The binder, a nanobody, covers a surface of helices and loops on its target, a MerR HTH family regulatory protein from Desulfosporosinus. Leucines and a tyrosine offer hydrophobic contact there, alongside acidic and basic side chains. All structures and effects described here are computed, and none is measured.

Target sequence: MREFDSQVMYTAGDVALLINRSRQTILAWDALSDFWEQEHGVRFTPKPVRDNGQRLYSKTQVREIKKFVDSKKSGIMAKAKREMEEKKKGKMSKENKQNWALDRK

Starting binder: QVQLVETGGGLVQAGGSLRLSCATSGFTSRNSIMGWYRQAPGKERELVASIIPGDRTNYADSVKGRFTISRDNAKNTISLEMNSLKPDDTAVYYCNIDPLTPYGEENWGQGTQVTVSS

The predicted pose of the binder on its target:
């Protein structure tokens, strides 16, 4: 694999065009990866460099994103999405919500 | 398999112009990085210009404002218009298509010599 153009950087919009997805999908994967990295020490997609509010990816990172798409880890991503949403809603545990529901019905 | 044939190289005086063309066949991926690279004697191959879907372009700083990359999907060609040529532009120029697949190979042409006399 040759990396003659490793200095070229790609925006989230560029990556979206290269892998046939929406820009919003690229941004969502980055956000989910930030969360998962914080919670479990690993990412789904590589971490971009930030410049003037834009995410910039190297060609190597674009190739990694394409490999991620092809490998399809949908089960664990669904779990990660649920965990991220539960954490945003505060401290009430699923057990507390379930206990409330069982007690009333 | 993609086949790439470069044409348009030659000898030109400094300040002159050349237009390189790359005929592509056998594969047309809209999701590829296409580009022109060059290799001068004793140096590593370097990016000159690239183009991606949506016709976004990138240029080496040394050629900005002088070179223009373009593609014509109907003719399956990638072109490099080179103006205000300098002796430092002397190199073999290669056309390349990178489909960005994890297991696919990059596709290179055979190269065309550009020589700029001082």
């Amino acid at each position: 694999m040759r990396e003659f153009d490793s200095q070229v950087m790609y925006t989230a919009g560029d990556v979206a065009l290269l892998i046939n997805r929406s820009r919003q999908t690229i941004l969502a994967w980055d956000a989910l990866s930030d969360f998962w990295e914080q919670e479990h020490g690993v990412r789904f997609t590589p971490k971009p460099v930030r410049d003037n509010g834009q995410r910039l990816y190297s060609k190597t990172q674009v190739r990694e994103i394409k490999k991620f798409v092809d490998s399809k880890k949908s089960g664990i991503m669904a779990k990660a999405k649920r965990e991220m949403e539960e954490k945003k809603k505060g401290k009430m545990s699923k057990e507390n919500k379930q206990n409330w529901a069982l007690d009333r019905k | 398999q993609v086949q790439l044939v470069e044409t348009g190289g030659g000898l030109v005086q400094a300040g002159g112009s050349l237009r390189l063309s790359c005929a592509t066949s056998g594969f047309t991926s809209r999701n590829s990085i296409m580009g022109w690279y060059r290799q001068a004697p004793g140096k590593e191959r370097e990016l000159v210009a690239s183009i991606i879907p949506g016709d976004r372009t990138n240029y080496a700083d040394s050629v900005k404002g002088r070179f223009t990359i373009s593609r014509d999907n109907a003719k399956n060609t990638i072109s490099l218009e080179m103006n205000s040529l300098k002796p430092d532009d002397t190199a073999v120029y290669y056309c390349n298509i990178d489909p960005l697949t994890p297991y696919g190979e990059e596709n290179w042409g055979q190269g065309t010599q550009v020589t700029v006399s001082s």

Numbering is sequential along each chain, and residues are the binder's unless marked as the target's. Each candidate is compared with the parent sequence, the best design so far, and only an improvement replaces it.

## Candidate 1

Do M to Q at position 34 and P to Y at position 53 make a better binder?

Yes, it is predicted better and becomes the parent sequence. In CDR2, P53 rests against target L17 and L18, whereas Y53 only grazes L17. Position 34 makes no lasting contact either way. The binder shifts: framework Y37 moves its hydrogen bond from target D5 to K59, and S50 gains one to target Y10. This reseating may explain the gain.

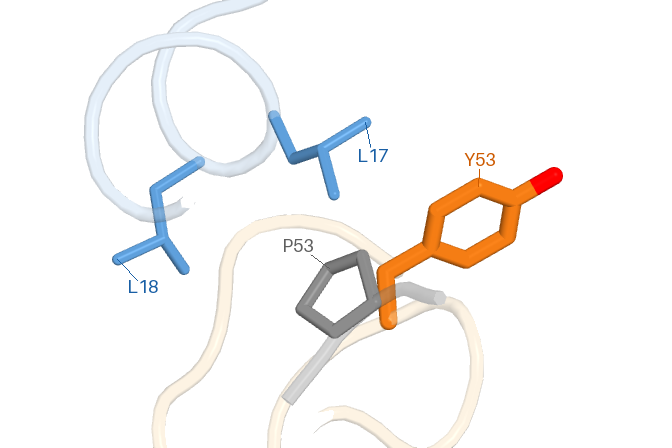
P to Y at position 53, with the old side chain gray, the new one orange and target L17 and L18 blue. Dashes in these pictures mark polar contacts in a single prediction; the discussion ignores those that don't recur across predictions.

## Candidate 2

With I to L at position 33 and Y to F at position 53, would the binder lose grip?

Yes, its predicted grip loosens sharply. I33 in CDR1 nestles against target Y10, L18 and K59, while Y53 skims target L17. The candidate cannot be placed reliably, so a poor fit of leucine's different branching is only a guess.

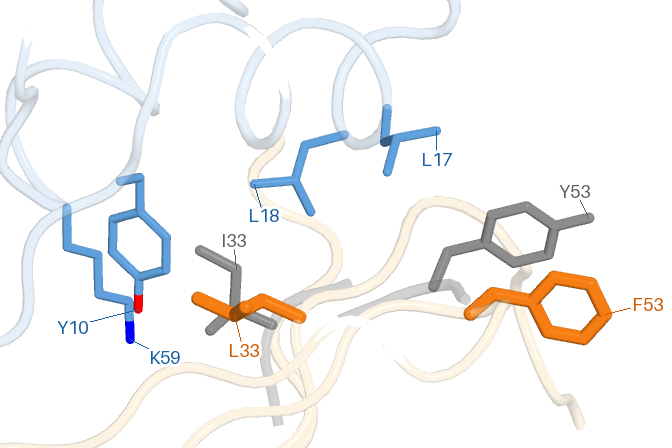
I to L at position 33 and Y to F at position 53, with target Y10, L17, L18 and K59.

## Candidate 3

Do Y to V at position 59 and D to Q at position 98 weaken or strengthen the grip?

They greatly weaken the predicted grip, leaving no dependable pose. Y59 only brushes target V8, but D98 in CDR3 forms salt bridges with target K59 and R63. Neutral glutamine cannot replace that charge, making it the likelier cause.

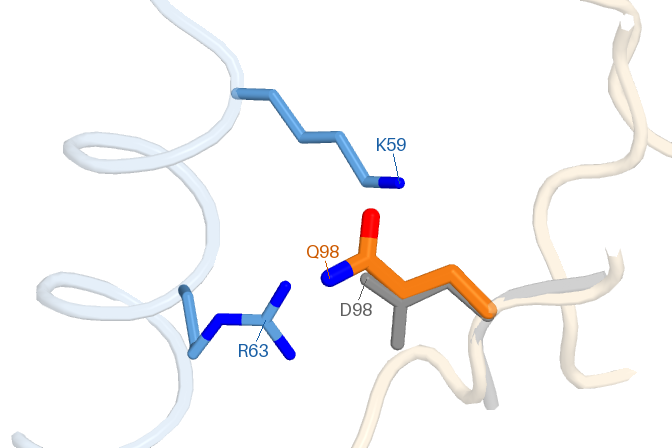
D to Q at position 98, overlaid on the parent pose beside target K59 and R63.

## Candidate 4

Is affinity likely to rise or fall with S to F at position 50 and Y to I at position 53?

Likely neither: predicted affinity holds, and the parent sequence stays. F50 trades serine's hydrogen bond to target Y10 for packing against target M9, Y10 and D14, while I53 meets target L17 more fully in a shifted pose. Added packing may offset the lost bond.

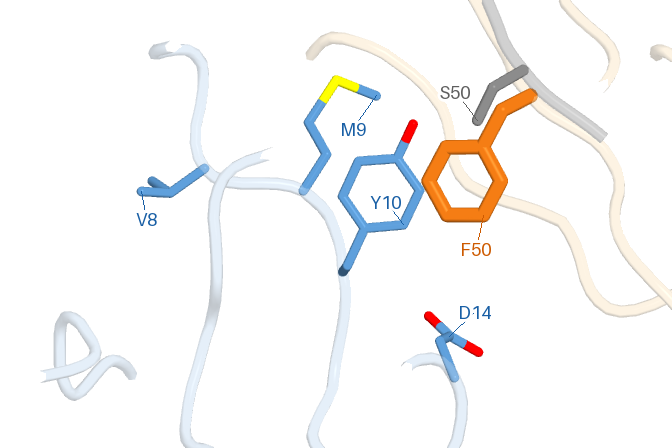
S to F at position 50, with target V8, M9, Y10 and D14.

## Candidate 5

Is the binder better with S to Y at position 32 and S to G at position 50?

No, it is predicted far worse, and its placement is uncertain. Glycine removes the hydroxyl that bonds to target Y10, while tyrosine adds bulk where S32 lightly touches target L18. Either could be responsible.

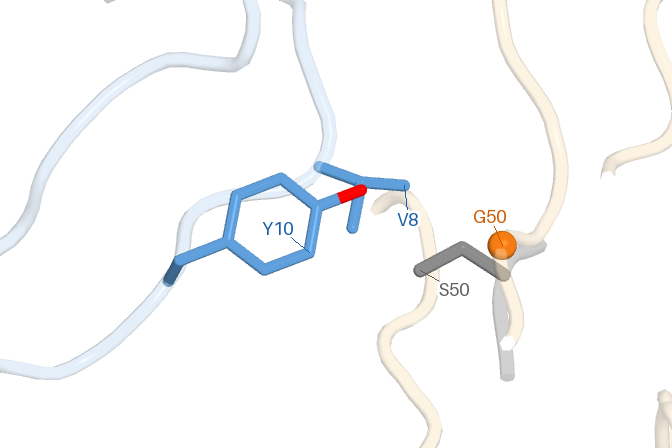
S to G at position 50, with target V8 and Y10.

## Candidate 6

Would S to G at position 50 and E to D at position 106 loosen the grip?

Yes, the modelled grip is much looser. G50 loses the hydrogen bond to target Y10, and D106 loses the salt bridges E106 makes with target K59 and R63. Aspartate keeps the charge but appears too short to reach.

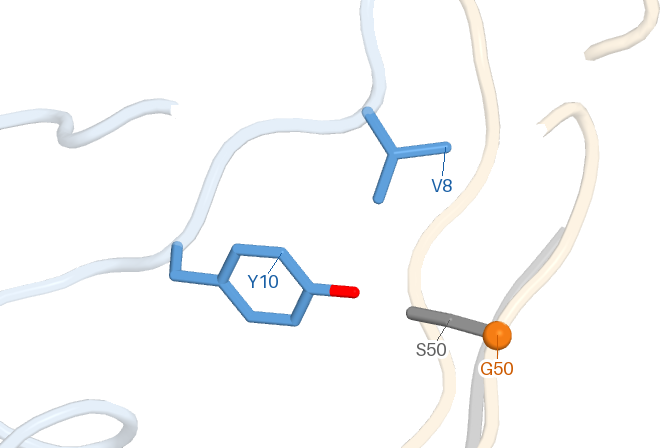
S to G at position 50, beside target V8 and Y10.

## Candidate 7

Do N to Y at position 31 and T to S at position 101 weaken or strengthen binding?

They strengthen predicted binding, and both enter the parent sequence. In CDR1, N31 contacts target L18, and the larger Y31 reaches target N20 too. Position 101 has no steady contact before or after, so the ring's wider coverage is a plausible, though unisolated, cause.

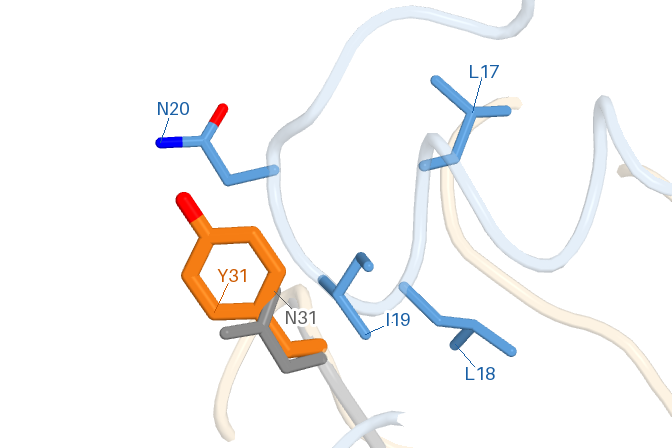
N to Y at position 31, with target L17, L18, I19 and N20.

## Candidate 8

Is affinity likely gained or lost with Y to F at position 31 and I to V at position 33?

A large loss is predicted. F31 still meets target L18 and N20 and adds a backbone hydrogen bond to target K66, but the smaller V33 lets go of target K59. The binder shifts, gaining CDR3 contacts while losing the hydrogen bonds from S50 to target Y10 and from N58 to target D14, apparently a poor trade.

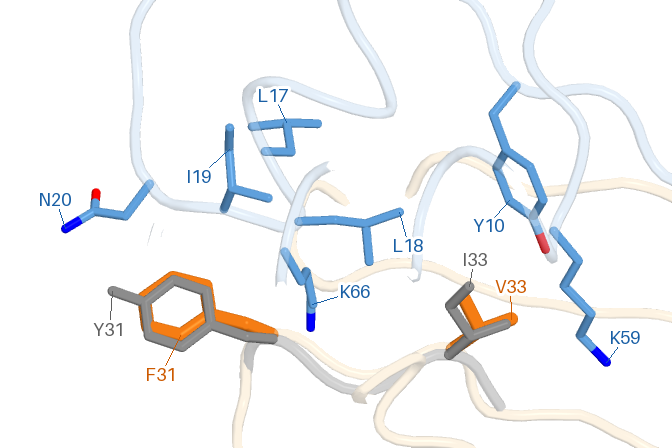
Y to F at position 31 and I to V at position 33, with target Y10, L18, N20, K59 and K66.

## Candidate 9

Do Y to F at position 59 and D to E at position 98 improve the binder?

No, it is predicted far worse, with no trustworthy pose. Y59 only skims target Q7 and V8, whereas D98 pairs with target K59 and R63. Glutamate's extra carbon may misplace the charge.

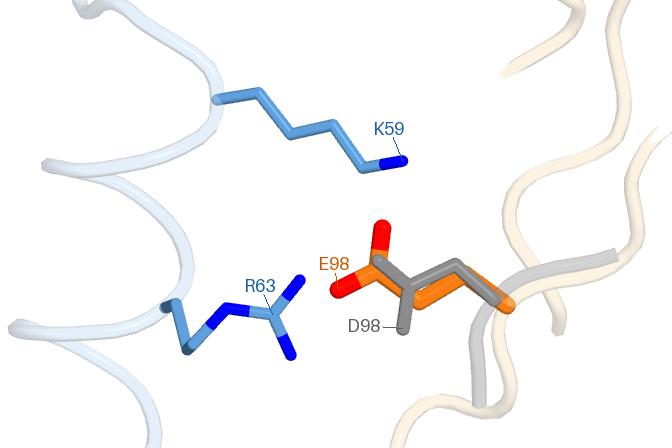
D to E at position 98, overlaid on the parent pose beside target K59 and R63.

## Candidate 10

Would Y to A at position 31 and R to W at position 56 cost grip?

Yes, predicted grip falls steeply, and the pose is unresolved. Alanine removes the ring covering target L18 and N20. R56 lies against target D14 and L17, and tryptophan cannot reproduce its salt bridge to D14. Both losses may matter.

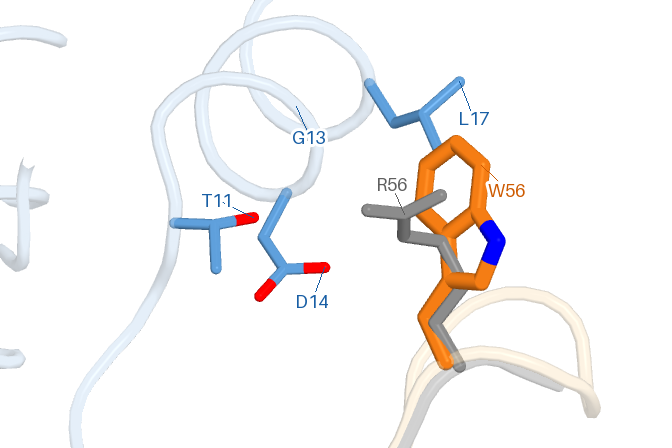
R to W at position 56, overlaid on the parent pose beside target T11, G13, D14 and L17.

## Candidate 11

Do Y to M at position 53 and Y to G at position 103 loosen or tighten the grip?

They tighten the predicted grip, and both join the parent sequence. M53 settles against target L17, which Y53 only grazes, so flexible methionine may suit this leucine better. Position 103 makes no lasting contact either way, though glycine could help by changing how CDR3 bends.

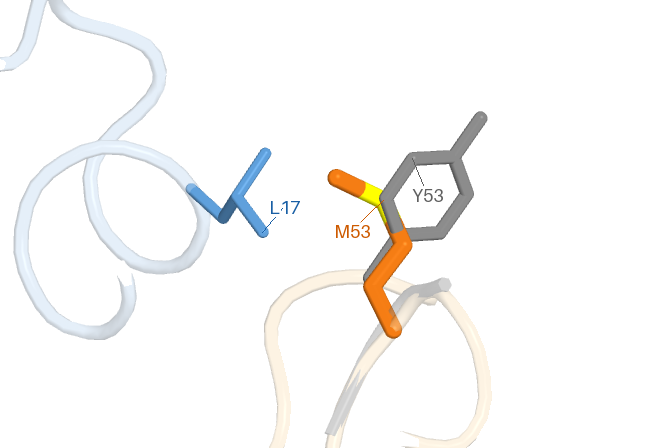
Y to M at position 53, with target L17.

## Candidate 12

Should affinity rise or fall with L to Y at position 100 and G to W at position 104?

It is expected to fall heavily. L100 leans on target L18, and G104 brushes target R63. Two large rings may crowd CDR3, but there is no reliable pose to confirm this.

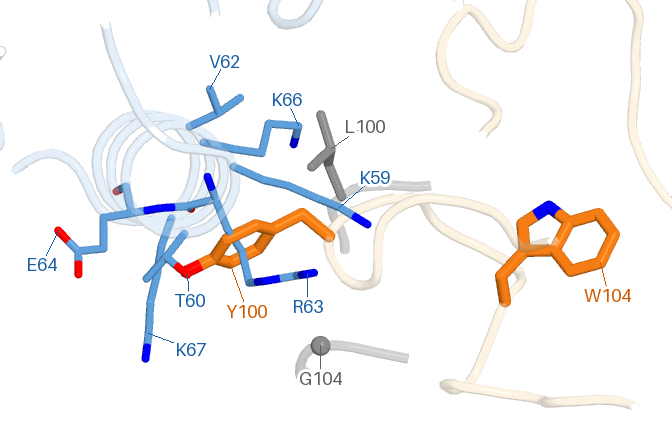
L to Y at position 100 and G to W at position 104, overlaid on the parent pose near target K59, V62, R63 and K66.

## Candidate 13

Is the binder better with I to L at position 52 and L to M at position 100?

No, it is predicted far worse. Both positions touch more: L52 adds target L17 to D14 and L18, and M100 adds target Y10, K59 and V62 to L18. However, the binder shifts, parting I33 from target K59 and breaking the hydrogen bonds of Y37 and S50. These losses seem to outweigh the extra packing.

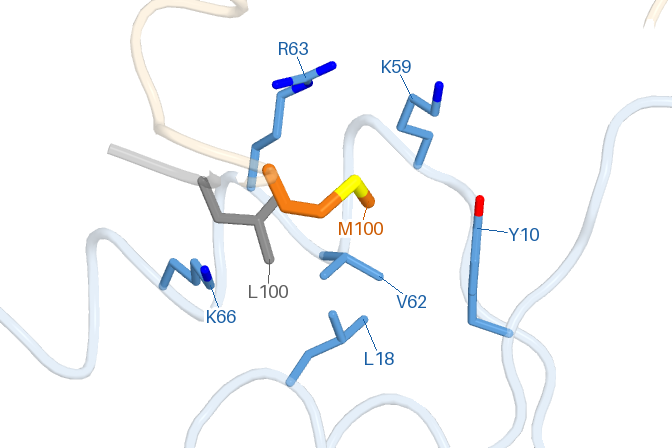
L to M at position 100, with target Y10, L18, K59 and V62.

## Candidate 14

With I to G at position 33 and Y to V at position 59, would the grip slip?

Yes, the computed grip is far weaker. G33 gives up target Y10, L18 and K59, V59 loses the light touch on target Q7 and V8, and the binder adopts a different pose. Removing isoleucine probably takes away a hydrophobic anchor.

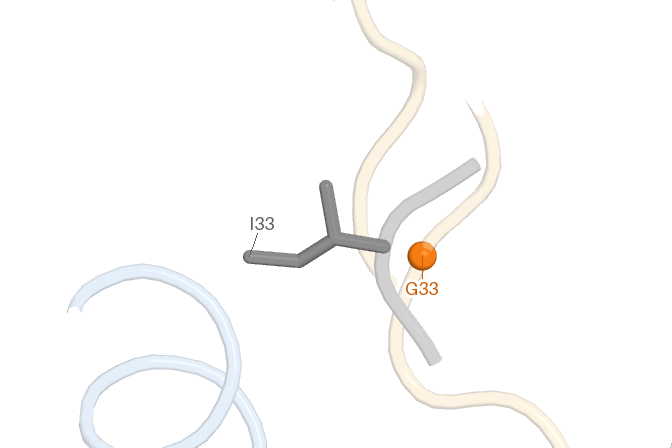
I to G at position 33, with the old binder overlaid on the new pose and no target residue near enough to draw.

## Candidate 15

Do N to Q at position 96 and D to E at position 98 weaken or strengthen binding?

They severely weaken predicted binding, and placement becomes uncertain. Both lengthen side chains near target K59, which N96 grazes and D98 pairs with. Like candidate 9, this suggests that position 98 needs the shorter acid, though neither tests it alone.

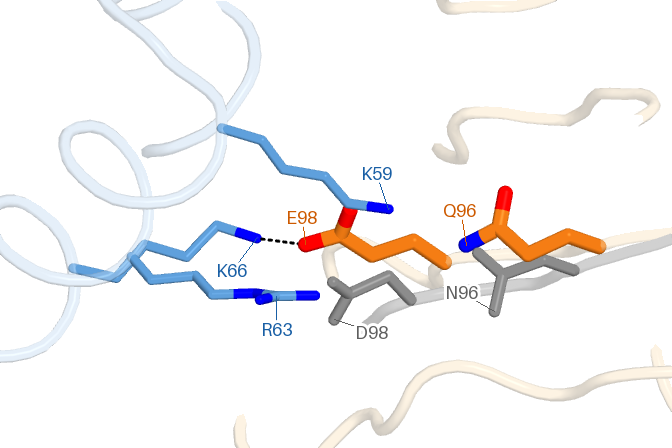
N to Q at position 96 and D to E at position 98, with target K59, R63 and K66.

## Candidate 16

Is affinity likely gained or lost with Y to T at position 31 and N to F at position 96?

Much is predicted to be lost. T31 keeps target L18 but misses N20, while F96 presses more fully against target K59. E106 also loses its salt bridge to target R63, so both reduced coverage and disturbed charge pairing may contribute.

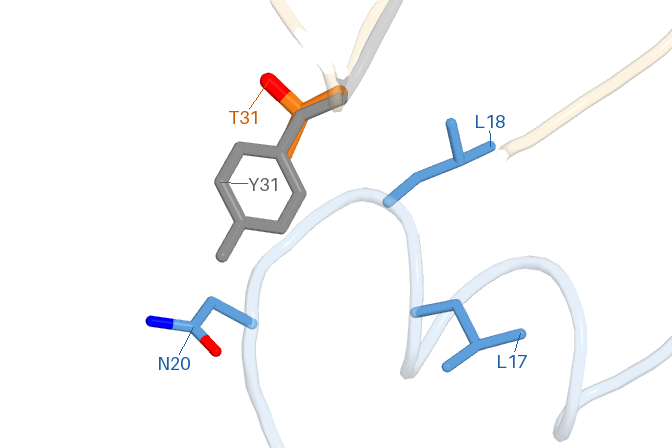
Y to T at position 31, with target L17, L18 and N20.

## Candidate 17

Do M to T at position 53 and S to Y at position 101 make a better binder?

No, it is predicted far worse. T53 still contacts target L17, and position 101 moves its faint touch from target R63 to K66. N58 gains contact with target Y10 as D61 leaves target D5. These small changes do not explain so large a drop.

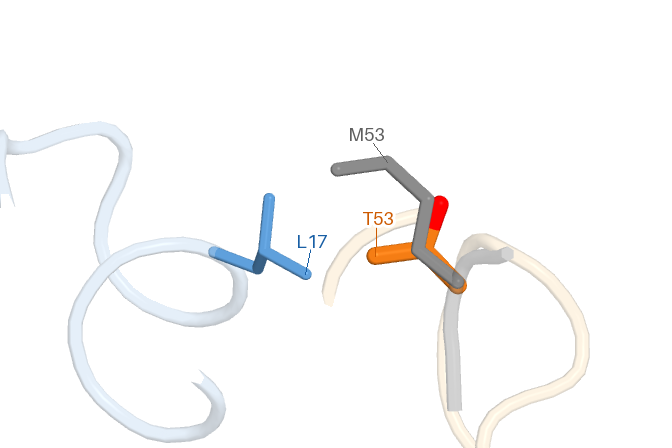
M to T at position 53, with target L17.

## What this target wants

The best design is candidate 11, predicted far better than the start. It carries the substituted residues Y31, Q34, M53, S101 and G103.

Final binder: QVQLVETGGGLVQAGGSLRLSCATSGFTSRYSIQGWYRQAPGKERELVASIIMGDRTNYADSVKGRFTISRDNAKNTISLEMNSLKPDDTAVYYCNIDPLSPGGEENWGQGTQVTVSS

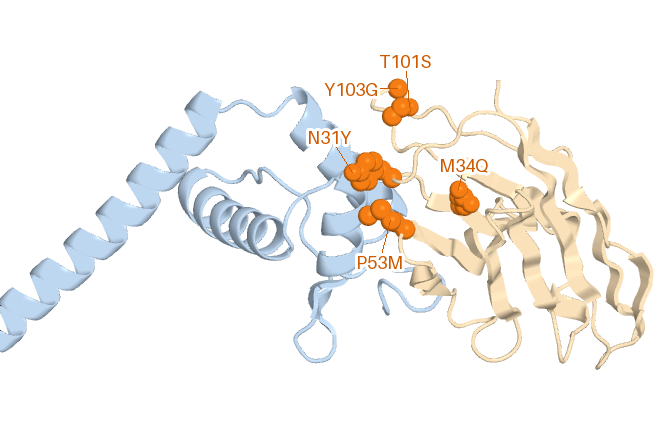
The final complex, with the target pale blue, the binder pale orange and side chains that differ from the start as orange spheres.

The predictions favor hydrophobic coverage of target L17 and L18: tyrosine at position 31, isoleucines at 33 and 52, methionine at 53 and leucine at 100. They also favor acids of suitable reach, short D98 and longer E106, facing target K59 and R63. R56 and N58 supply a positive charge and a hydrogen bond for target D14, while the hydroxyls of Y37 and S50 bond to target K59 and Y10, respectively. Phenylalanine at position 50 is tolerated alongside I53.

The predictions disfavor glycine at 33 or 50, small residues at 31, resized acids, lost salt bridges and added bulk in CDR3. Even conservative hydrophobic swaps accompany large losses. Because the substitutions come in pairs, these preferences for individual positions remain inferences.